Student: The target is a bacterial protein with a HicB-like antitoxin domain: MAKYYYAAFIPDAESGFSIFCPDFPEVASQGETVEECMDMAAEALALTVEEYAKARKPLPEPCGLEEARRRIEKELAELEVEAAGEILYQLIPAPSVDLTPVKISLSIAKSVLESIDAKAARSGMTRSGFMAAAAQAYDAQRPGASC
The starting design is an 88-residue minibinder: MSNEEKLRNLLKELEDEHRKIKFNYLDPDEPLAPEIKKSIVNYIIEGAKLLKKADESEEAKKAIEELAEEVEKDLEEFMEKVKKHLSQ

Predicted complex (target, then binder):
């Protein structure tokens, strides 16, 4: 079952928005349109939920709109950031993260497997730990499709 | 890699490191100093402004290059400061 957390889209002076999450002060992102901000907030929240799951920490209880406004206004004052217009508050679904291990079978080239094992050993990781981490990192390091 | 693409990547890296810092370097229940968030937010806002103007101004292109160098340097120093704080 998904939990929903507020994101605040804070207008910048010329255009675009800063993106803050009142339940997750560690989130700071940016988008140019409301549609982009929805995508960026969803990505940031998903990554944050993953960090909580890895740390085996429960997610904070989602605040309501009134508390969200209070937290954001307080944070903006503390950061000395002034909203250039009306702050938009949107509910973003947090994904469920299931860390239950599943056994799988693969066929891969022997040379590729040897490379994986060497990298895992250098990183102090198991084979499966390395493969999971590398797969998770792939999109972050892939040359951008915008190129 | 263009300076514009470099800056976008560096700003995304700042966002990622800020999001992870309490899990990688601090107790998740321990607050991060507000000045760190303020600095990162200022870079994100300034970077977004310059990237919007990149096609319209040689002045913006130069500022993008300078900001990318500044962010890269501060990202390295930021990580060293956090590691030093945690090792005390």
């Amino acid at each position: 079952m998904a939990k929903y957390y507020y994101a605040a889209f804070i207008p910048d002076a010329e255009s675009g928005f800063s993106i803050f999450c009142p339940d997750f002060p560690e989130v700071a992102s940016q988008g140019e349109t409301v549609e982009e901000c929805m995508d960026m907030a969803a990505e940031a929240l998903a990554l944050t939920v993953e960090e909580y799951a890895k740390a085996r920490k429960p997610l904070p209880e989602p605040c309501g709109l009134e508390e969200a406004r209070r937290r954001i206004e307080k944070e903006l004052a503390e950061l000395e950031v002034e909203a250039a217009g009306e702050i938009l508050y949107q509910l973003i679904p947090a994904p469920s993260v299931d860390l239950t291990p599943v056994k799988i079978s693969l066929s891969i080239a022997k040379s590729v497997l040897e490379s994986i094992d060497a990298k895992a050993a250098r990183s102090g990781m198991t084979r499966s730990g390395f493969m999971a981490a590398a797969a998770q990192a792939y999109d972050a390091q892939r040359p951008g499709a915008s190129c | 890699m263009s300076n514009e693409e470099k800056l976008r990547n560096l700003l995304k890296e700042l966002e990622d490191e800020h999001r992870k810092i309490k899990f990688n370097y601090l107790d998740p229940d321990e607050p991060l100093a507000p000045e760190i968030k303020k600095s990162i937010v200022n870079y994100i806002i300034e970077g977004a402004k310059l990237l919007k103007k990149a096609d319209e101004s040689e002045e913006a292109k130069k500022a993008i290059e300078e900001l990318a160098e500044e962010v890269e340097k501060d990202l390295e120093e930021f990580m060293e400061k956090v590691k030093k704080h945690l090792s005390q």
How does it sit?

Tutor: All the structures and binding effects here come from computation, not laboratory measurement. On binder helix 1, H18 and K22 meet target loop residue E26, while R19 and F23 lie along the target helix spanning L47 to A55. On helix 2, V41 and I44 cover target strand residues F20, A28 and Q30, and lysines pair with the target's E14, E32, E75 and E80. Each variant is compared with the parent sequence, meaning the best design so far.

Student: Take R19N/K52Q. Binder R19 rests on target L47 and T48, while K52 hydrogen-bonds to target S15 and forms a salt bridge with E32.

Tutor: This variant is a far poorer predicted binder, with no reliable placement on the target. Losing two positive charges near an acidic surface may be responsible, but this variant cannot separate the edits.

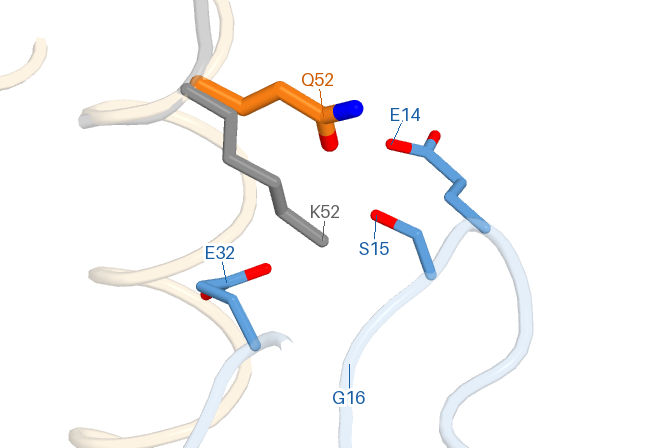
K52Q overlaid on the parent pose, with the old side chain gray, the new one orange, and target E14, S15 and E32 blue. The close-ups each come from a single predicted structure, whose polar contacts are dashed; only those that persist from model to model count as bonds in the text.

Student: What about V41F? The valine touches target F20.

Tutor: It is predicted to be severely damaging. The phenylalanine reaches target S18 and A28 as well as F20, but its bulk may keep the helix from settling against the strands.

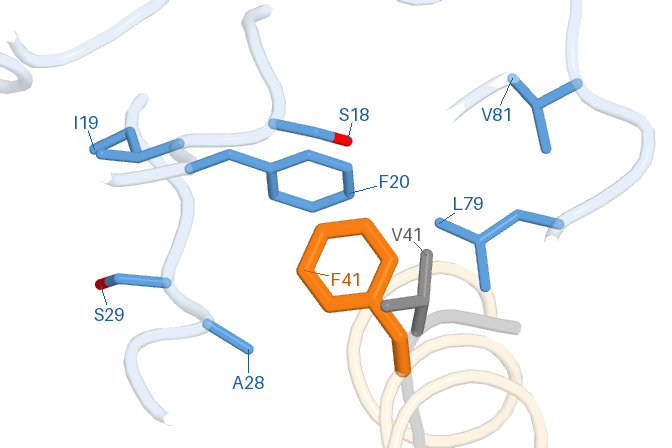
V41F among target S18, F20 and A28.

Student: In K38Y/K53Y, the first lysine lies against target L79 and pairs with E80, and the second pairs with target E14.

Tutor: The result is a much poorer predicted binder whose position is uncertain. Tyrosine cannot form either salt bridge, which plausibly contributes.

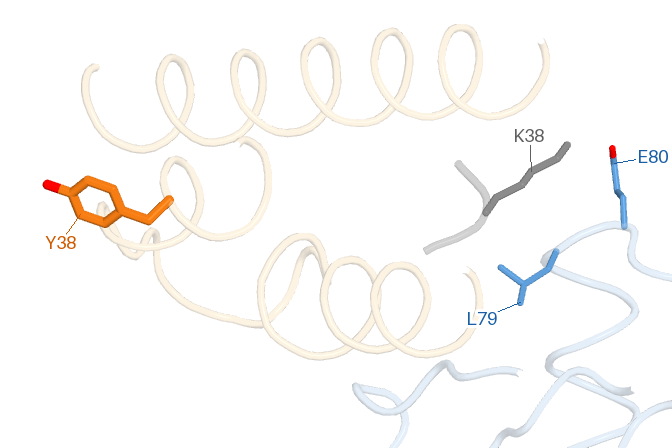
K38Y overlaid on the parent pose beside target L79 and E80.

Student: And E15L/K37I? Binder E15 hydrogen-bonds to target S29. Binder K37 touches target F20 and L79, pairs with E75 and hydrogen-bonds to the P25 backbone.

Tutor: Together they are predicted to be very damaging, and no dependable complex emerges. Neither new side chain can make those polar bonds, though either loss could dominate.

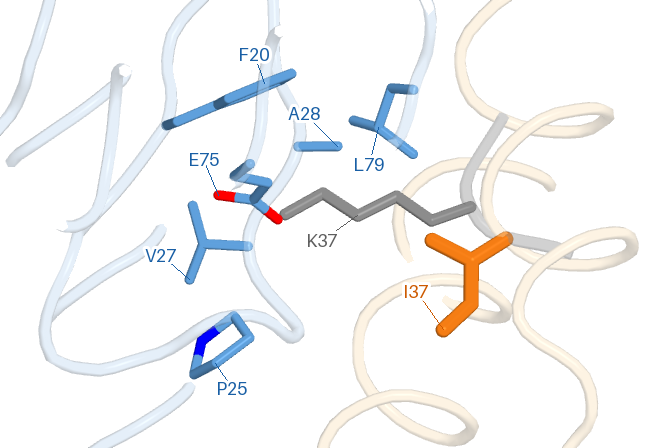
K37I overlaid on the parent pose near target F20, P25, E75 and L79.

Student: K37F/I45Y changes that same lysine, plus an isoleucine that only grazes target D12 and S18.

Tutor: This is a far poorer predicted binder, without a trustworthy pose. The cause could be the lysine's missing bonds, crowding by the rings, or both.

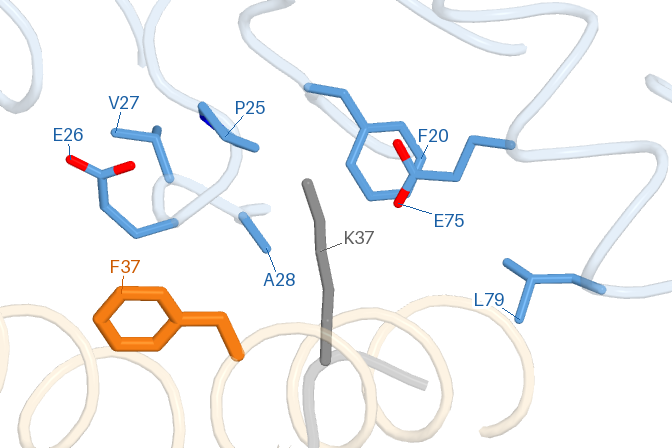
K37F with target F20, P25, E75 and L79.

Student: How does F23P fare? The ring lies against target E51, Y52 and A55.

Tutor: It is predicted to be severely damaging, leaving the binding arrangement unresolved. Proline removes the broad aromatic surface and may also distort helix 1.

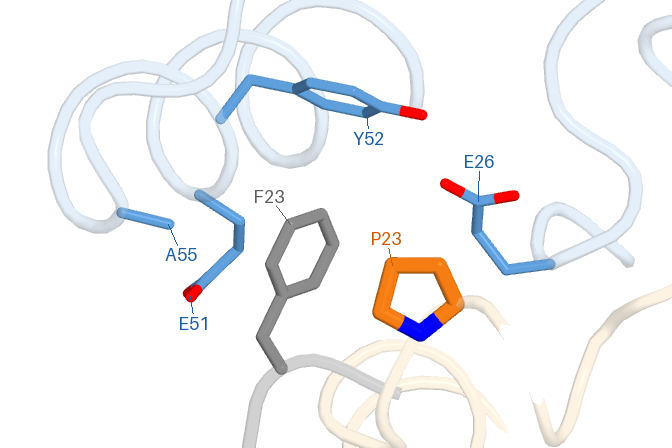
F23P overlaid on the parent pose beside target E51, Y52 and A55.

Student: Binder K49 only brushes target E14. What does K49Y do?

Tutor: It gives a much poorer predicted binder that cannot be placed reliably. That faint contact hardly explains so large an effect, though positive charge near the target's acidic loop may matter.

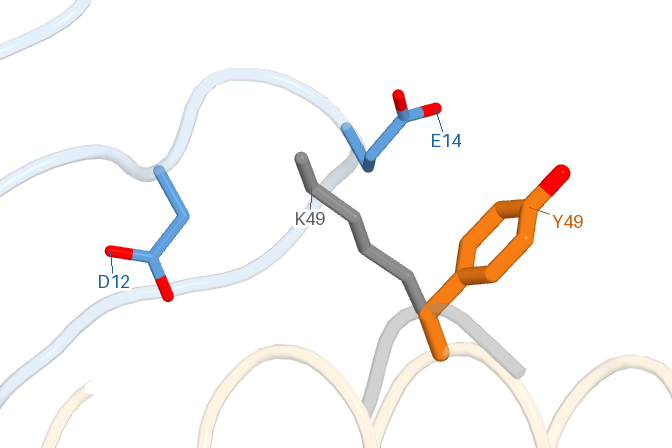
K49Y near target D12 and E14.

Student: What about K37W alone, replacing the lysine that bonds to target P25 and E75?

Tutor: That edit is predicted to be highly damaging. The tryptophan finds no consistent contact, and the binder also loses the links from K20 to target E51, from K22's charge to target E26, and K52's side-chain hydrogen bond with target S15. The site appears to suit a slender chain with a charged tip.

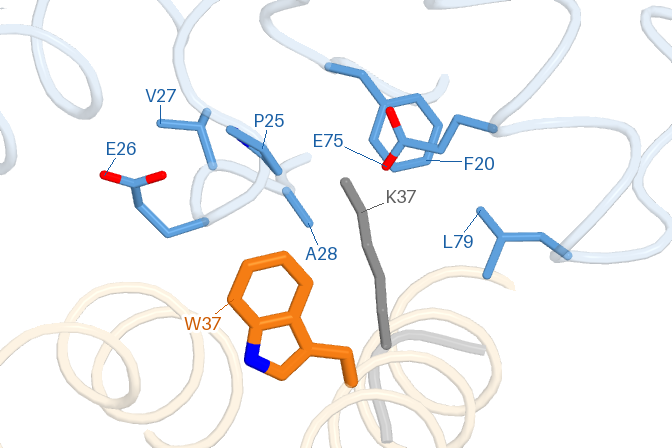
K37W with target F20, P25, E75 and L79.

Student: And F23E, at the ring touching target E51, Y52 and A55?

Tutor: It is a far poorer predicted binder, with no settled pose. Glutamate suits helices, so this points toward the lost ring, perhaps compounded by repulsion from target E51.

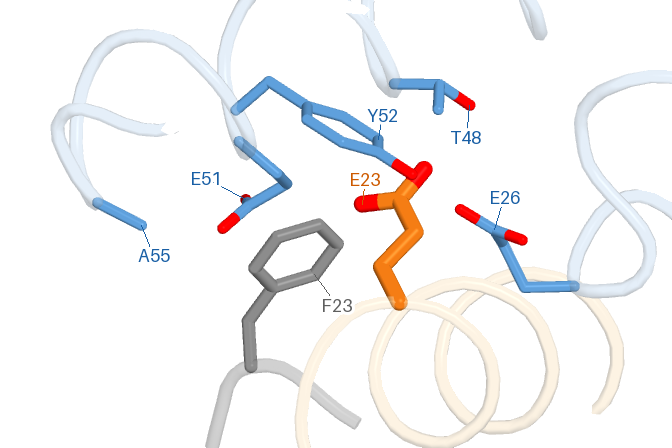
F23E overlaid on the parent pose near target E26, E51, Y52 and A55.

Student: K38I/V41L changes the lysine beside target L79 and E80 and the valine on target F20.

Tutor: The pair is predicted to be very damaging, and its contacts cannot be trusted. Isoleucine forfeits a salt bridge and leucine may crowd the strand, but their shares are unknown.

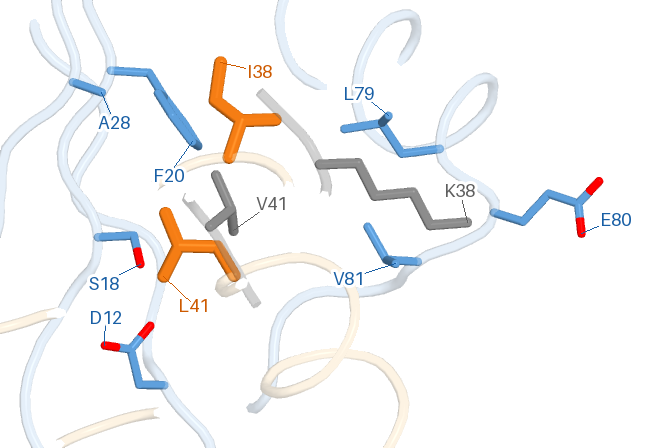
K38I/V41L with target F20, A28, L79 and E80.

Student: What does K38Y do by itself, where the lysine pairs with target E80?

Tutor: It makes a much poorer predicted binder. The tyrosine touches target L79 and V81, which apparently cannot compensate for the lost E80 salt bridge.

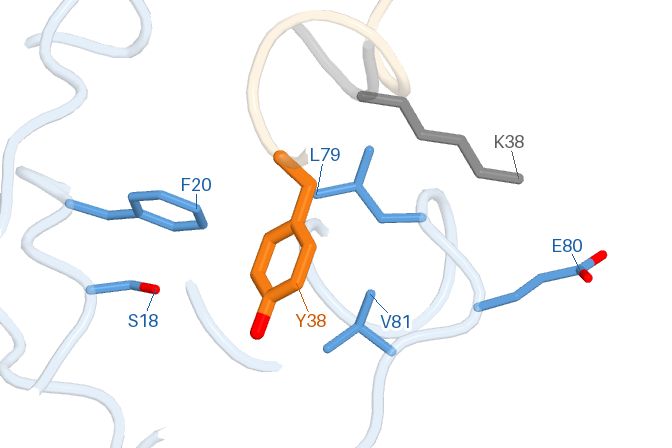
K38Y beside target L79, E80 and V81.

Student: Consider K22F. The lysine lies against target E26 and Y52, making a salt bridge with one and a hydrogen bond with the other.

Tutor: This is predicted to be advantageous, and K22F enters the parent sequence. The ring rests on target E26, which binder R19 and F23 now also touch, while binder H18 reaches target A28. Binder K20 loses target E51. Closer packing around the target loop seems to outweigh the lost polar bonds.

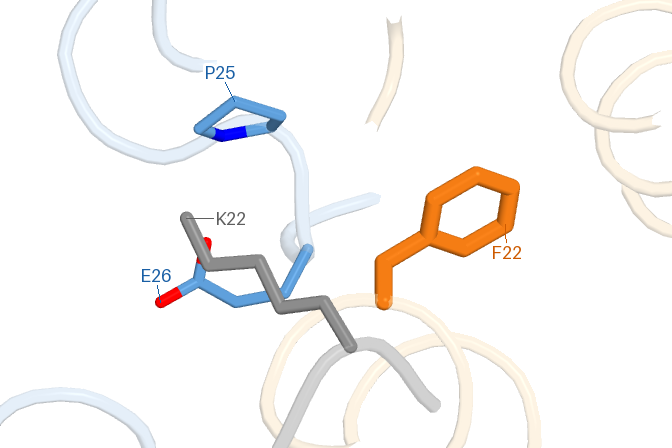
K22F by target P25 and E26, with the old binder overlaid on the new pose.

Student: From there, what about H18G? The histidine touches target E26 and A28 and hydrogen-bonds to the E26 backbone.

Tutor: It is predicted to be severely damaging. Glycine scarcely reaches target E26, and binder P34 loses target E78, although binder F23 gains target K57. A gap at the interface and a more flexible helix are both plausible causes.

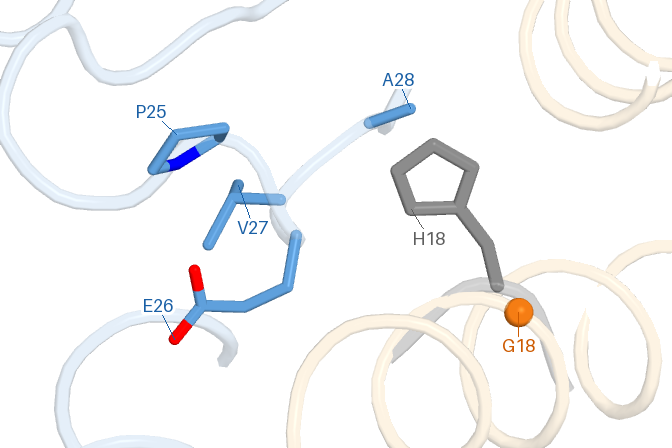
H18G beside target E26, V27 and A28.

Student: And H18F, putting a different ring against target E26 and A28?

Tutor: That too is a far poorer predicted binder. Phenylalanine touches both residues but cannot make the hydrogen bond. Binder F22 gains target P25, and F23 trades target E26 for K57. Both edits at binder position 18 remove the backbone bond, suggesting that it matters.

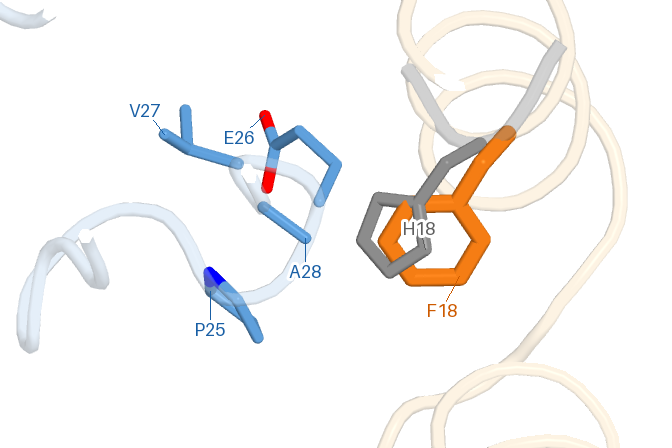
H18F near target E26 and A28, with the old binder overlaid on the new pose.

Student: Binder R19 now lies against target E26 and L47. How does R19N do alone?

Tutor: It is predicted to be highly damaging, with no convincing placement. Asparagine is probably too short to span those residues, and it lacks the positive charge.

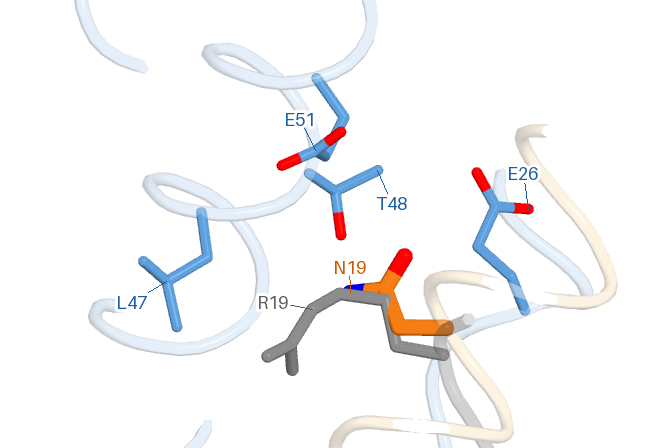
R19N with target E26, L47, T48 and E51.

Student: What about I44L/K49R? In the parent sequence, I44 touches target Q30, and K49 now rests on target D12 and E14.

Tutor: This variant is a better predicted binder, so both edits join K22F in the parent sequence. L44 sits on target A28, and R49 forms salt bridges with target D12 and E14. Binder I45 gains target V81. Binder K52 gives up its bonds to the target's S15 and E32 side chains, instead resting on S15 and bonding to the E14 backbone. Arginine's broad charged tip may suit the paired acids, but neither edit can be credited alone.

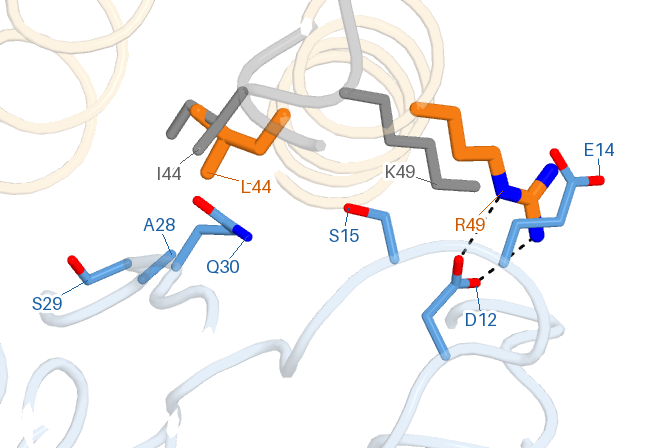
I44L/K49R with target D12, E14, A28 and Q30.

Student: R19I/K37M replaces the arginine on target E26 and L47 and the lysine bonded to target P25 and E75.

Tutor: The combination is predicted to be very damaging, and the pose becomes unreliable. Methionine roughly keeps lysine's shape, but both edits remove positive charge, which may be the problem at either site.

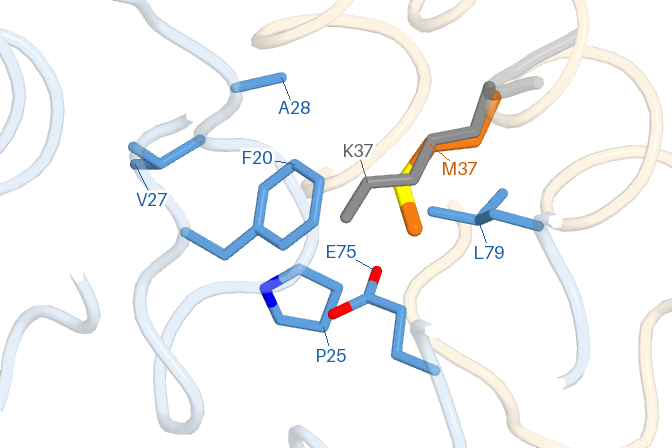
K37M overlaid on the parent pose near target F20, P25, E75 and L79.

Student: And F23Q/K38I? The ring touches target E26, E51, Y52 and A55, while the lysine meets target L79 and E80.

Tutor: This is a much poorer predicted binder, lacking a dependable pose. Losing aromatic packing and a salt bridge together is a likely explanation, consistent with the earlier single edits at these positions.

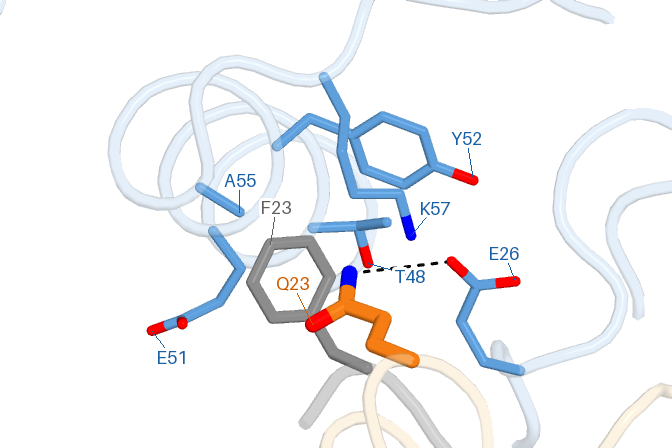
F23Q among target E26, E51, Y52 and A55.

Student: What does R19K do, where the arginine spans target E26 and L47?

Tutor: It is predicted to be damaging, though less drastically than R19N. Lysine keeps target E26 but loses L47. Binder F23 gains target K57 and L44 gains target Q30, while K52 loses its bond to the target E14 backbone. Charge alone seems insufficient without arginine's reach.

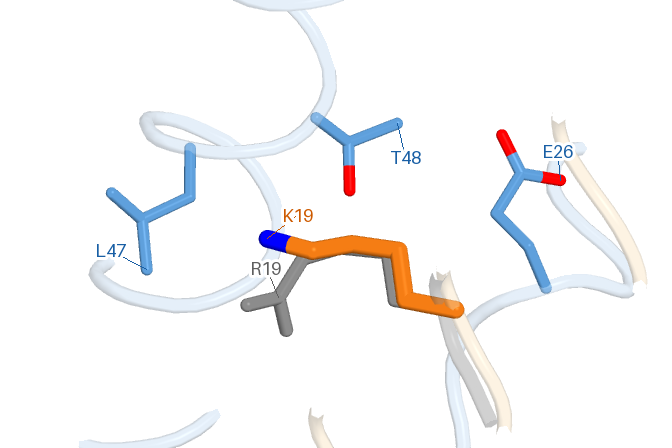
R19K beside target E26, L47 and T48.

Student: Which design comes out best overall?

Tutor: K22F/I44L/K49R is a far better predicted binder than the start, with a confidently modelled interface. Its sequence is: MSNEEKLRNLLKELEDEHRKIFFNYLDPDEPLAPEIKKSIVNYLIEGARLLKKADESEEAKKAIEELAEEVEKDLEEFMEKVKKHLSQ

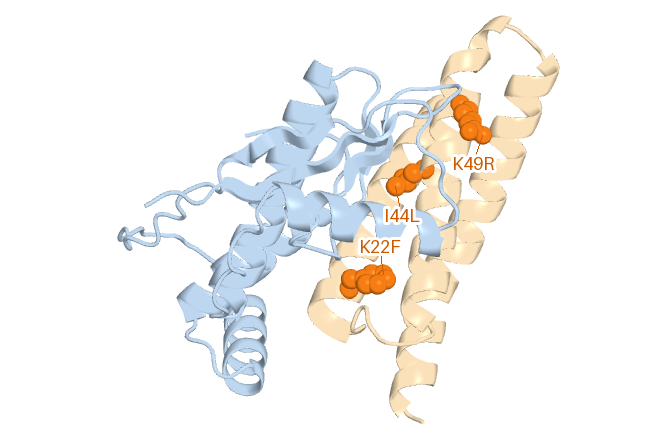
The whole final complex, with the target pale blue, the binder pale orange and the K22F/I44L/K49R side chains as orange spheres.

Student: So what does this target want from a binder?

Tutor: On binder helix 1, the predictions favor close packing around target E26: histidine at 18 for the backbone hydrogen bond, arginine at 19 to reach target L47, and phenylalanines at 22 and 23, the latter also covering target E51, Y52 and A55.

On helix 2, they favor a modestly sized hydrophobic center flanked by positive charge. Binder V41 fits against target F20, while K37 and K38 pair with target E75 and E80. Leucine at 44 and arginine at 49 are favored as a pair, meeting target A28 and the acids D12 and E14.

They disfavor aromatic rings at binder positions 37, 38, 41 and 49, shorter side chains at 19, and losing either the hydrogen bond at 18 or the ring at 23. Touching more of the target, as V41F does, need not improve predicted binding.